# Redesigning a minibinder for a bacterial HNH domain-containing protein

The target was a bacterial HNH domain-containing protein.

Target sequence: MKRKAIPENIKRKLWAESMGRCMNPECREDLFINNGDIIEQAHIEAYNETLDNSYDNLIILCPNCHKKFDKIGLFTKNDVKEWKELGEKN

Starting binder: MSKEKMEELLKEAKEALKTGRAMKVFEEFAKEAGNKLLIRFAKGLDDEEINIKMAQTLASYLERQIAKQ

Modelled complex:
Amino acid sequence: MKRKAIPENIKRKLWAESMGRCMNPECREDLFINNGDIIEQAHIEAYNETLDNSYDNLIILCPNCHKKFDKIGLFTKNDVKEWKELGEKN
Amino acid sequence: MSKEKMEELLKEAKEALKTGRAMKVFEEFAKEAGNKLLIRFAKGLDDEEINIKMAQTLASYLERQIAKQ
């Protein structure tokens, strides 16, 4: 099944929620660099398992934190969900 | 982007939050920064809540960048 793109209105909502920074509270790296960006939209529950591109299942992370969560397993889904909830209060 | 321009945009962002014109200042920032993603995001929104949050984000970002100067 072909991976669906995240809708633009959801991307903009995520971007605003992040305040342009990694949503890991121990990181908070600025994601805009010169004339570019290093923003990544990370799925909290894996897309290939849920097909869930909803705002609630997405968080903005820098590439390092995204890899630490998704590939390395340094952070749990509960950690990341907590970060998401903190960012939503901004 | 120069410190002086960042200070100008920060002032505009804070004023825009008072008057409800937040999207205009964000578009100006995106063009000054030359950031293609931000320019694209600036062109398409009519959701006032998101626009206000983007202006707040811009102001916070500019304050941090000015402090680094």
């Amino acid at each position: 099944m072909k991976r669906k793109a995240i809708p633009e209105n959801i991307k903009r909502k995520l971007w605003a929620e992040s305040m342009g920074r990694c949503m890991n509270p121990e990181c908070r790296e600025d994601l805009f660099i010169n004339n570019g960006d290093i923003i990544e939209q990370a799925h909290i529950e894996a897309y290939n398992e849920t097909l869930d591109n909803s705002y609630d299942n997405l968080i903005i992370l820098c590439p390092n934190c995204h890899k630490k969560f998704d590939k390395i397993g340094l952070f749990t889904k509960n950690d990341v969900k907590e970060w998401k909830e903190l960012g939503e209060k901004n | 982007m120069s410190k002086e321009k960042m200070e100008e945009l920060l002032k505009e962002a804070k004023e825009a939050l008072k008057t409800g014109r937040a999207m205009k200042v964000f578009e100006e920032f995106a063009k000054e920064a030359g950031n293609k993603l931000l320019i694209r995001f600036a062109k398409g929104l009519d959701d006032e809540e998101i626009n206000i949050k983007m202006a707040q984000t811009l102001a916070s970002y500019l304050e941090r960048q000015i402090a680094k100067q």

Nothing was tested in the laboratory, so all structures and effects on binding are model predictions.

Round 1. F26I+L45S+I50K changed the binder's helix 2, a loop and helix 4, respectively. The parent sequence, initially the starting binder, could not be placed reliably on the target, so its contacts were unknown. The predicted effect was neutral. The variant's placement was also uncertain, and it was set aside.

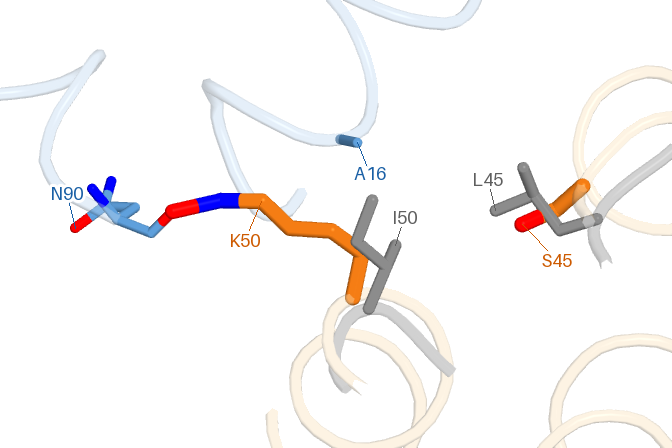
I50K and L45S near target A16 and N90, with the old binder overlaid on the new pose (old side chains gray, new ones orange, target residues blue). The close-ups each come from a single predicted structure, whose polar contacts are dashed; the description keeps to bonds found in a majority of the models.

Round 2. N35D+M54R+R64N put an acid in a loop and, in helix 4, added one positive charge and removed another, all at positions with unknown contacts. The predicted effect was negative, and the parent sequence stood. No dependable binding geometry emerged to explain why.

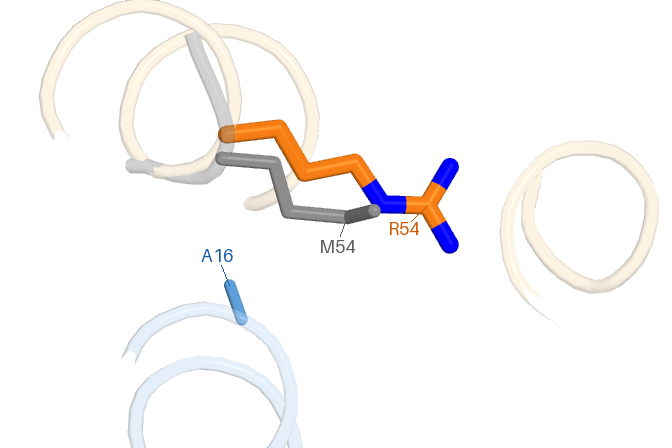
M54R near target A16, with the old binder overlaid on the new pose.

Round 3. M23V+F41L+L45V shrank hydrophobic residues in helix 2, helix 3 and a loop, again with no known partners. The changes were neutral in predicted effect and were dropped. This variant could be placed, however: L41 lay against target K11, R12 and W15, with a backbone hydrogen bond to R12. V45 grazed target R12, and V23 found no consistent partner.

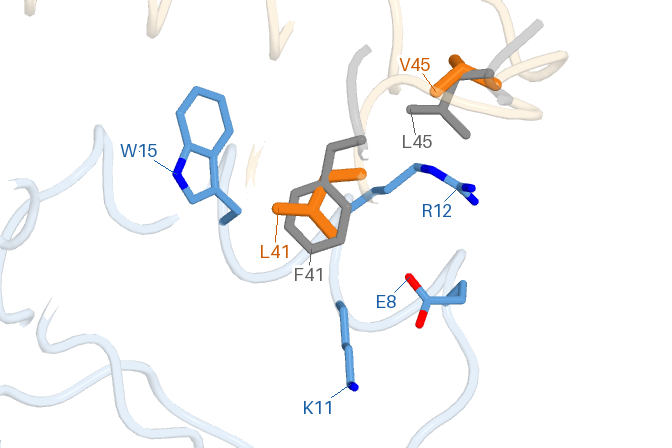
F41L and L45V beside target E8, K11, R12 and W15.

Round 4. A33E replaced a helix 2 alanine, whose contacts were undefined, with a longer, acidic residue. The prediction hardly moved, and alanine stayed. The complex remained too uncertain to interpret.

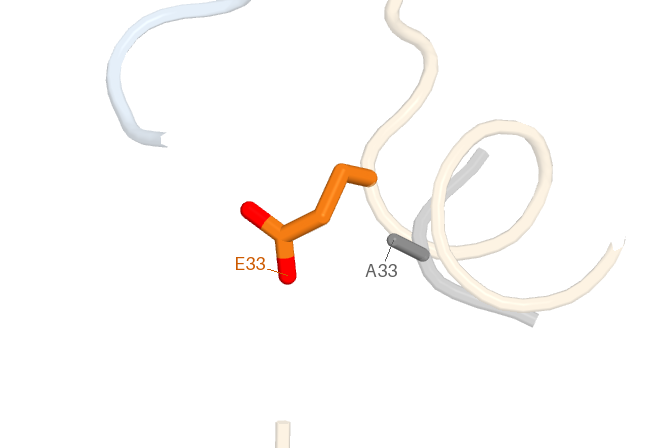
A33E, with no target residue near enough to draw.

Round 5. L37Q+G44A+N51D altered two helix 3 residues and one in helix 4, none with established contacts. The predicted effect was positive, and the variant became the parent sequence. Q37 rested on target I39 and A44 on target R12, while D51 formed a salt bridge with that arginine. Charge pairing may have helped, as may alanine's greater preference for helices than glycine's, but the contributions could not be separated.

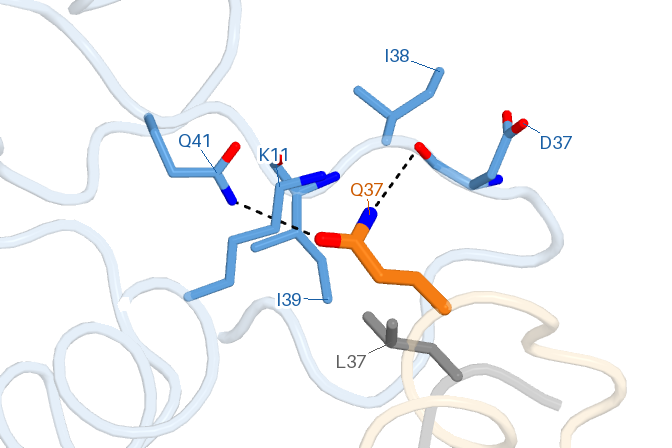
L37Q among target K11, D37, I38, I39 and Q41.

Round 6. F29V+A44Q+T57W replaced F29 of helix 2, which touched target F32; A44, which touched target R12; and T57 of helix 4, which touched target M19 and F32. A negative predicted effect ruled the set out. The binder no longer had a reliable placement, perhaps because glutamine and tryptophan crowded sites suited to small residues, or because valine offered too little surface.

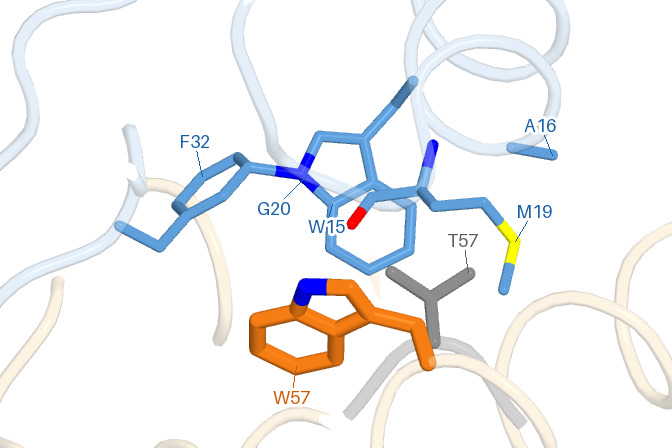
T57W beside target W15, A16, M19, G20 and F32.

Round 7. In Q37L+L45K+T57V, the outgoing glutamine had contacted target I39, the leucine had brushed R12, and the threonine had met M19 and F32. The predicted effect was neutral, leaving the parent sequence in place. L37 only skimmed target D37 and I39, K45 stayed peripheral, and V57 lay against target W15 and M19. Binder F26 and L58 lost target F32, a loss possibly offset by a new salt bridge from K68 to target D30.

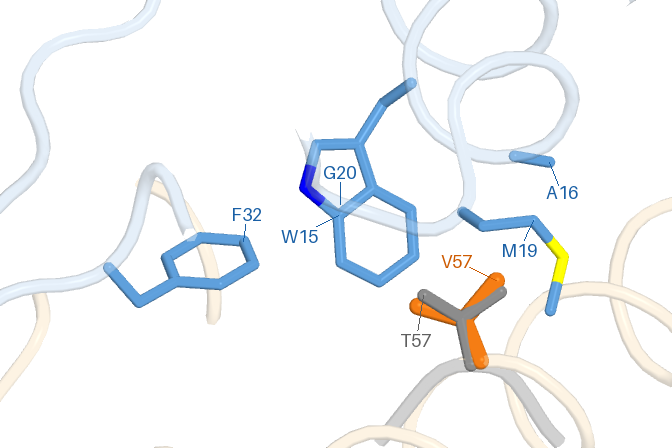
T57V beside target W15, A16, M19, G20 and F32.

Round 8. F41D+D51T+M54W replaced the ring lying against target K11, R12 and W15, the acid paired with R12, and the methionine touching W15. Together they had a negative predicted effect and were discarded. The variant's position became uncertain. Putting a charge where a hydrophobic ring had sat was a plausible cause, though either accompanying change could have contributed.

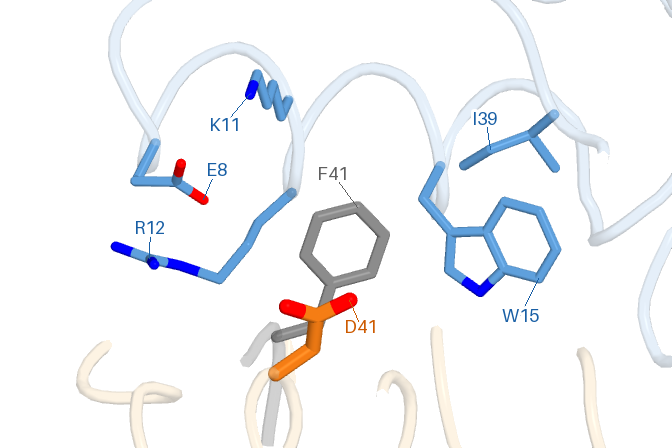
F41D among target E8, K11, R12, W15 and I39.

Round 9. F29I+L45Q+D51Q changed a contact with target F32, a glancing contact with target R12 and a salt bridge to R12. The predicted effect was neutral, and the parent sequence was retained. I29 still met target F32, but neither glutamine held a partner. F41 lost its backbone hydrogen bond, and I50 lost target R12 and K13. The contacts did not explain why these losses were tolerated.

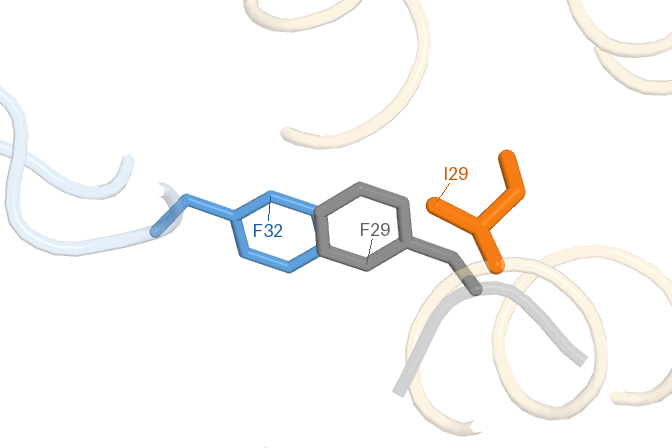
F29I beside target F32.

Round 10. F29L+L45F+L58V trimmed two residues touching target F32, from helices 2 and 4, and enlarged the loop residue near target R12. This set was also predicted to be neutral and was not kept. L29 maintained its contact, V58 did not, and F45 remained marginal. Q37 lost target I39 and T57 lost target F32, but a new hydrogen bond between the backbones of binder A33 and target N35 may have compensated.

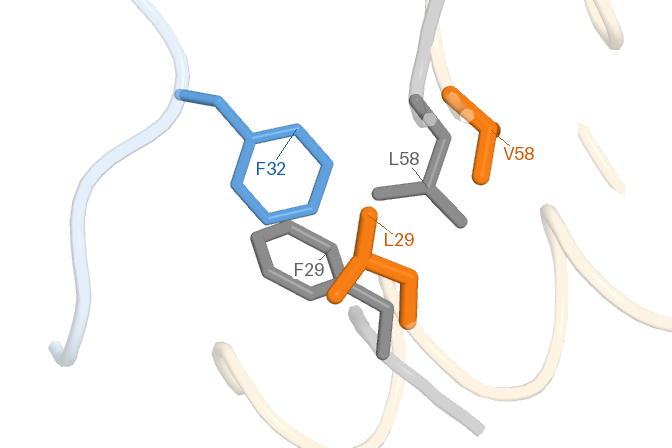
F29L and L58V around target F32.

Round 11. Q37I exchanged the helix 3 glutamine resting on target I39 for a hydrophobic residue. The predicted effect was negative, so glutamine stayed. The variant could not be positioned with confidence. Since leucine had been tolerated here in round 7, albeit with other changes, lost polarity seemed an incomplete explanation. Isoleucine branches next to the backbone and may have fitted this helical site poorly.

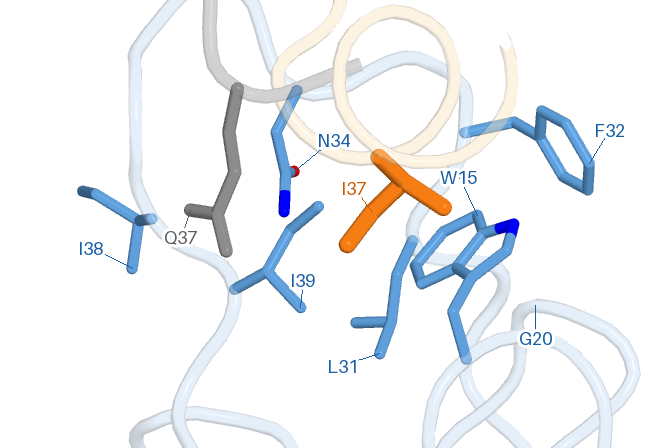
Q37I overlaid on the earlier design's pose, with target residues including W15, F32, N34 and I39.

Round 12. F26Y+F41L+L45S added a hydroxyl to the ring touching target F32, reduced the side chain on target K11, R12 and W15, and made the loop residue near R12 small and polar. The predicted effect was strongly positive, giving a new parent sequence. Y26 kept its packing and hydrogen-bonded to target W15, L41 preserved phenylalanine's contacts, and S45 stayed peripheral. Binder A33 gained a backbone hydrogen bond to target N35 and Q37 a hydrogen bond to target D37, while R64 stopped packing against target R21. The added hydrogen bonds probably helped, although no change was tested alone.

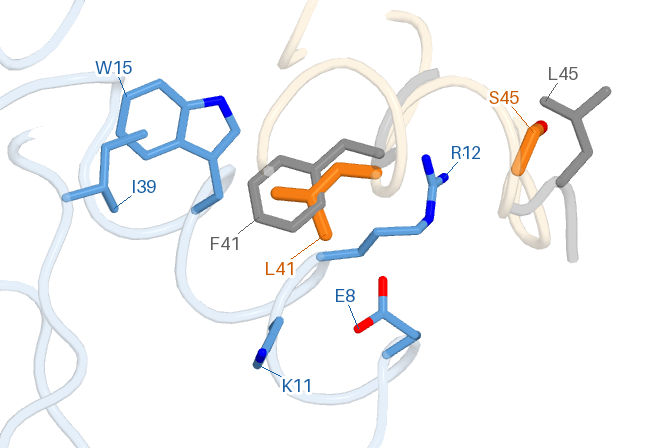
F41L and L45S beside target E8, K11, R12, W15 and I39.

Round 13. Y26H+D51H+T57S altered the tyrosine bonded to target W15, the aspartate paired with target R12, and the threonine on target M19 and F32. The predicted effect was negative, and none was carried forward. H26 and S57 kept those partners, but H51 had none. Target R12 also lost its salt bridge with binder D46, and its backbone partner shifted from L41 to R40. Weaker charge pairing was a possible cause, though losing D51 had been tolerated in round 9.

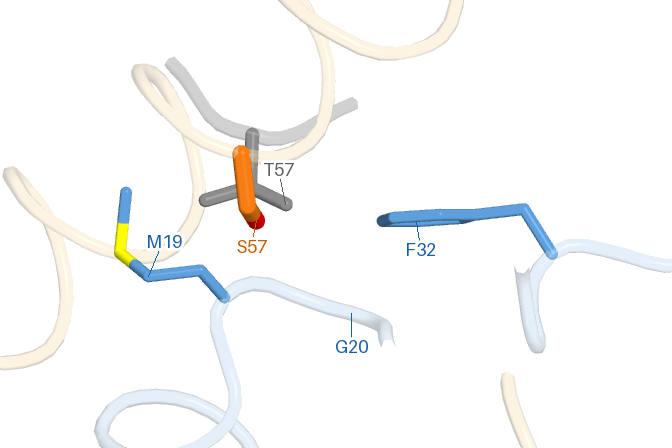
T57S beside target M19, G20 and F32.

Round 14. F29Y added a hydroxyl to another helix 2 ring lying against target F32. This single change had a positive predicted effect and entered the parent sequence. Y29 kept the same partner, while Y26 lost its packing against target F32 and Y61 its hydrogen bond to that residue's backbone. These contacts did not account for the gain.

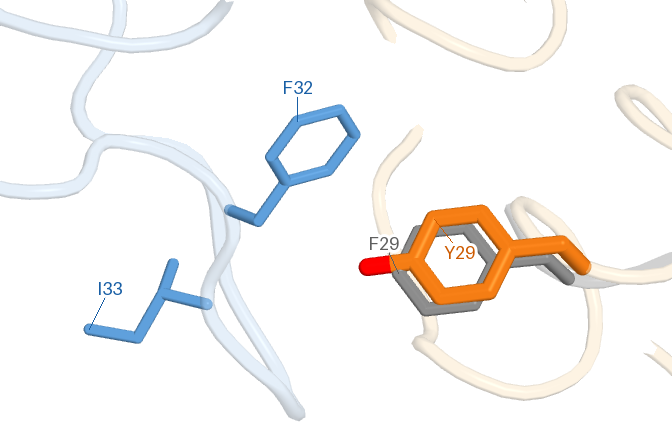
F29Y beside target F32 and I33.

Round 15. Y26S+N35Q+A44Q shortened the residue bonded to target W15, lengthened the loop asparagine that bonded to the target G36 backbone and touched D37, and enlarged the alanine grazing target E8 and R12. The predicted effect was strongly negative, and the parent sequence stood. No reliable placement remained. Serine was probably too short to replace tyrosine, but A44Q had also featured in the setback of round 6, so the blame could not be assigned.

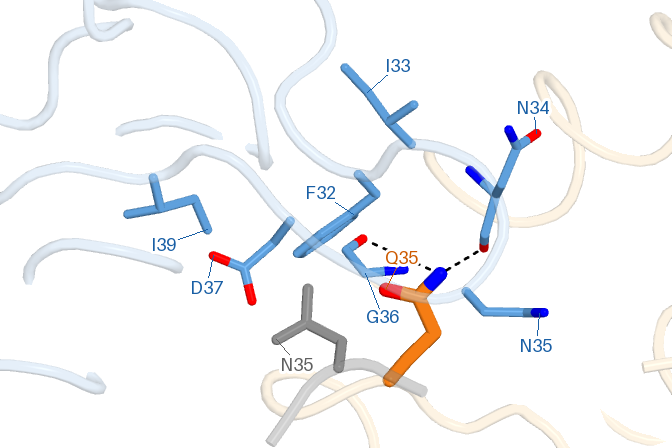
Binder N35Q beside target F32 through D37, and I39.

Round 16. Y26L+S45A+L58V replaced the same tyrosine, the serine at the edge of target R12, and the leucine on target F32. The set was rejected, its predicted effect being strongly negative. Neither L26 nor V58 held a target contact, and A45 remained marginal. Q37 lost its hydrogen bonds to target D37 and Q41, and L38 lost target I39. Because L58V and several residues at position 45 had been tolerated before, removing tyrosine was the likeliest cause.

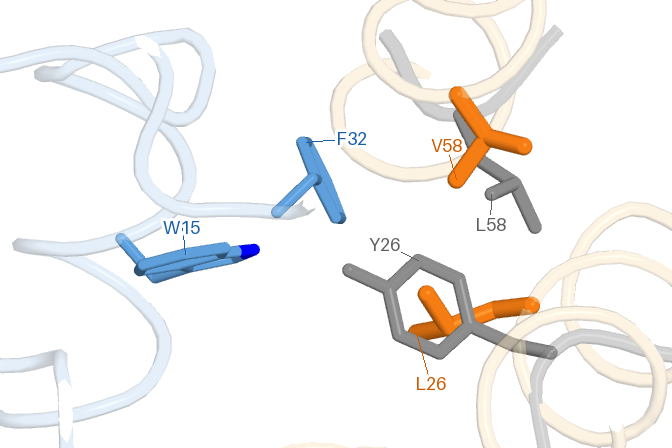
Y26L and L58V near target W15 and F32.

The best design came from round 14 and carried F26Y+F29Y+L37Q+F41L+G44A+L45S+N51D. It was predicted to be far better than the starting binder and had a confidently modelled interface.

Final binder: MSKEKMEELLKEAKEALKTGRAMKVYEEYAKEAGNKQLIRLAKASDDEEIDIKMAQTLASYLERQIAKQ

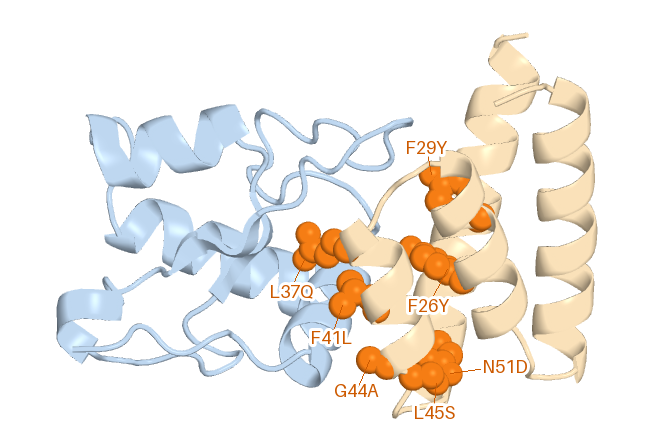
The final complex, with the target pale blue, the binder pale orange and side chains that differ from the start as orange spheres.

The predictions favored a binder that covered target W15 and F32 with hydrophobic side chains and added hydrogen bonds nearby. Binder L38, L41 and M54 covered W15, while Y29, L38, T57, L58 and Y61 surrounded F32. Tyrosine was preferred to phenylalanine at binder position 29, the only gain traced to a single change. It also appeared best at 26, where it reached W15 with a hydrogen bond. Binder A33, N35 and Q37 bonded to the target stretch from N35 to Q41, with glutamine at 37 supplying both packing and polar contacts.

The favored design also matched charges, setting binder D46 and D51 against target R12, R40 against target E8, and R64 against target D30. Binder position 45 tolerated varied chemistry. The predictions argued directly against isoleucine at 37. Less certainly, because the changes came in groups, they argued against removing tyrosine at 26, placing an acid at 41, or putting much larger side chains at 44 and 57.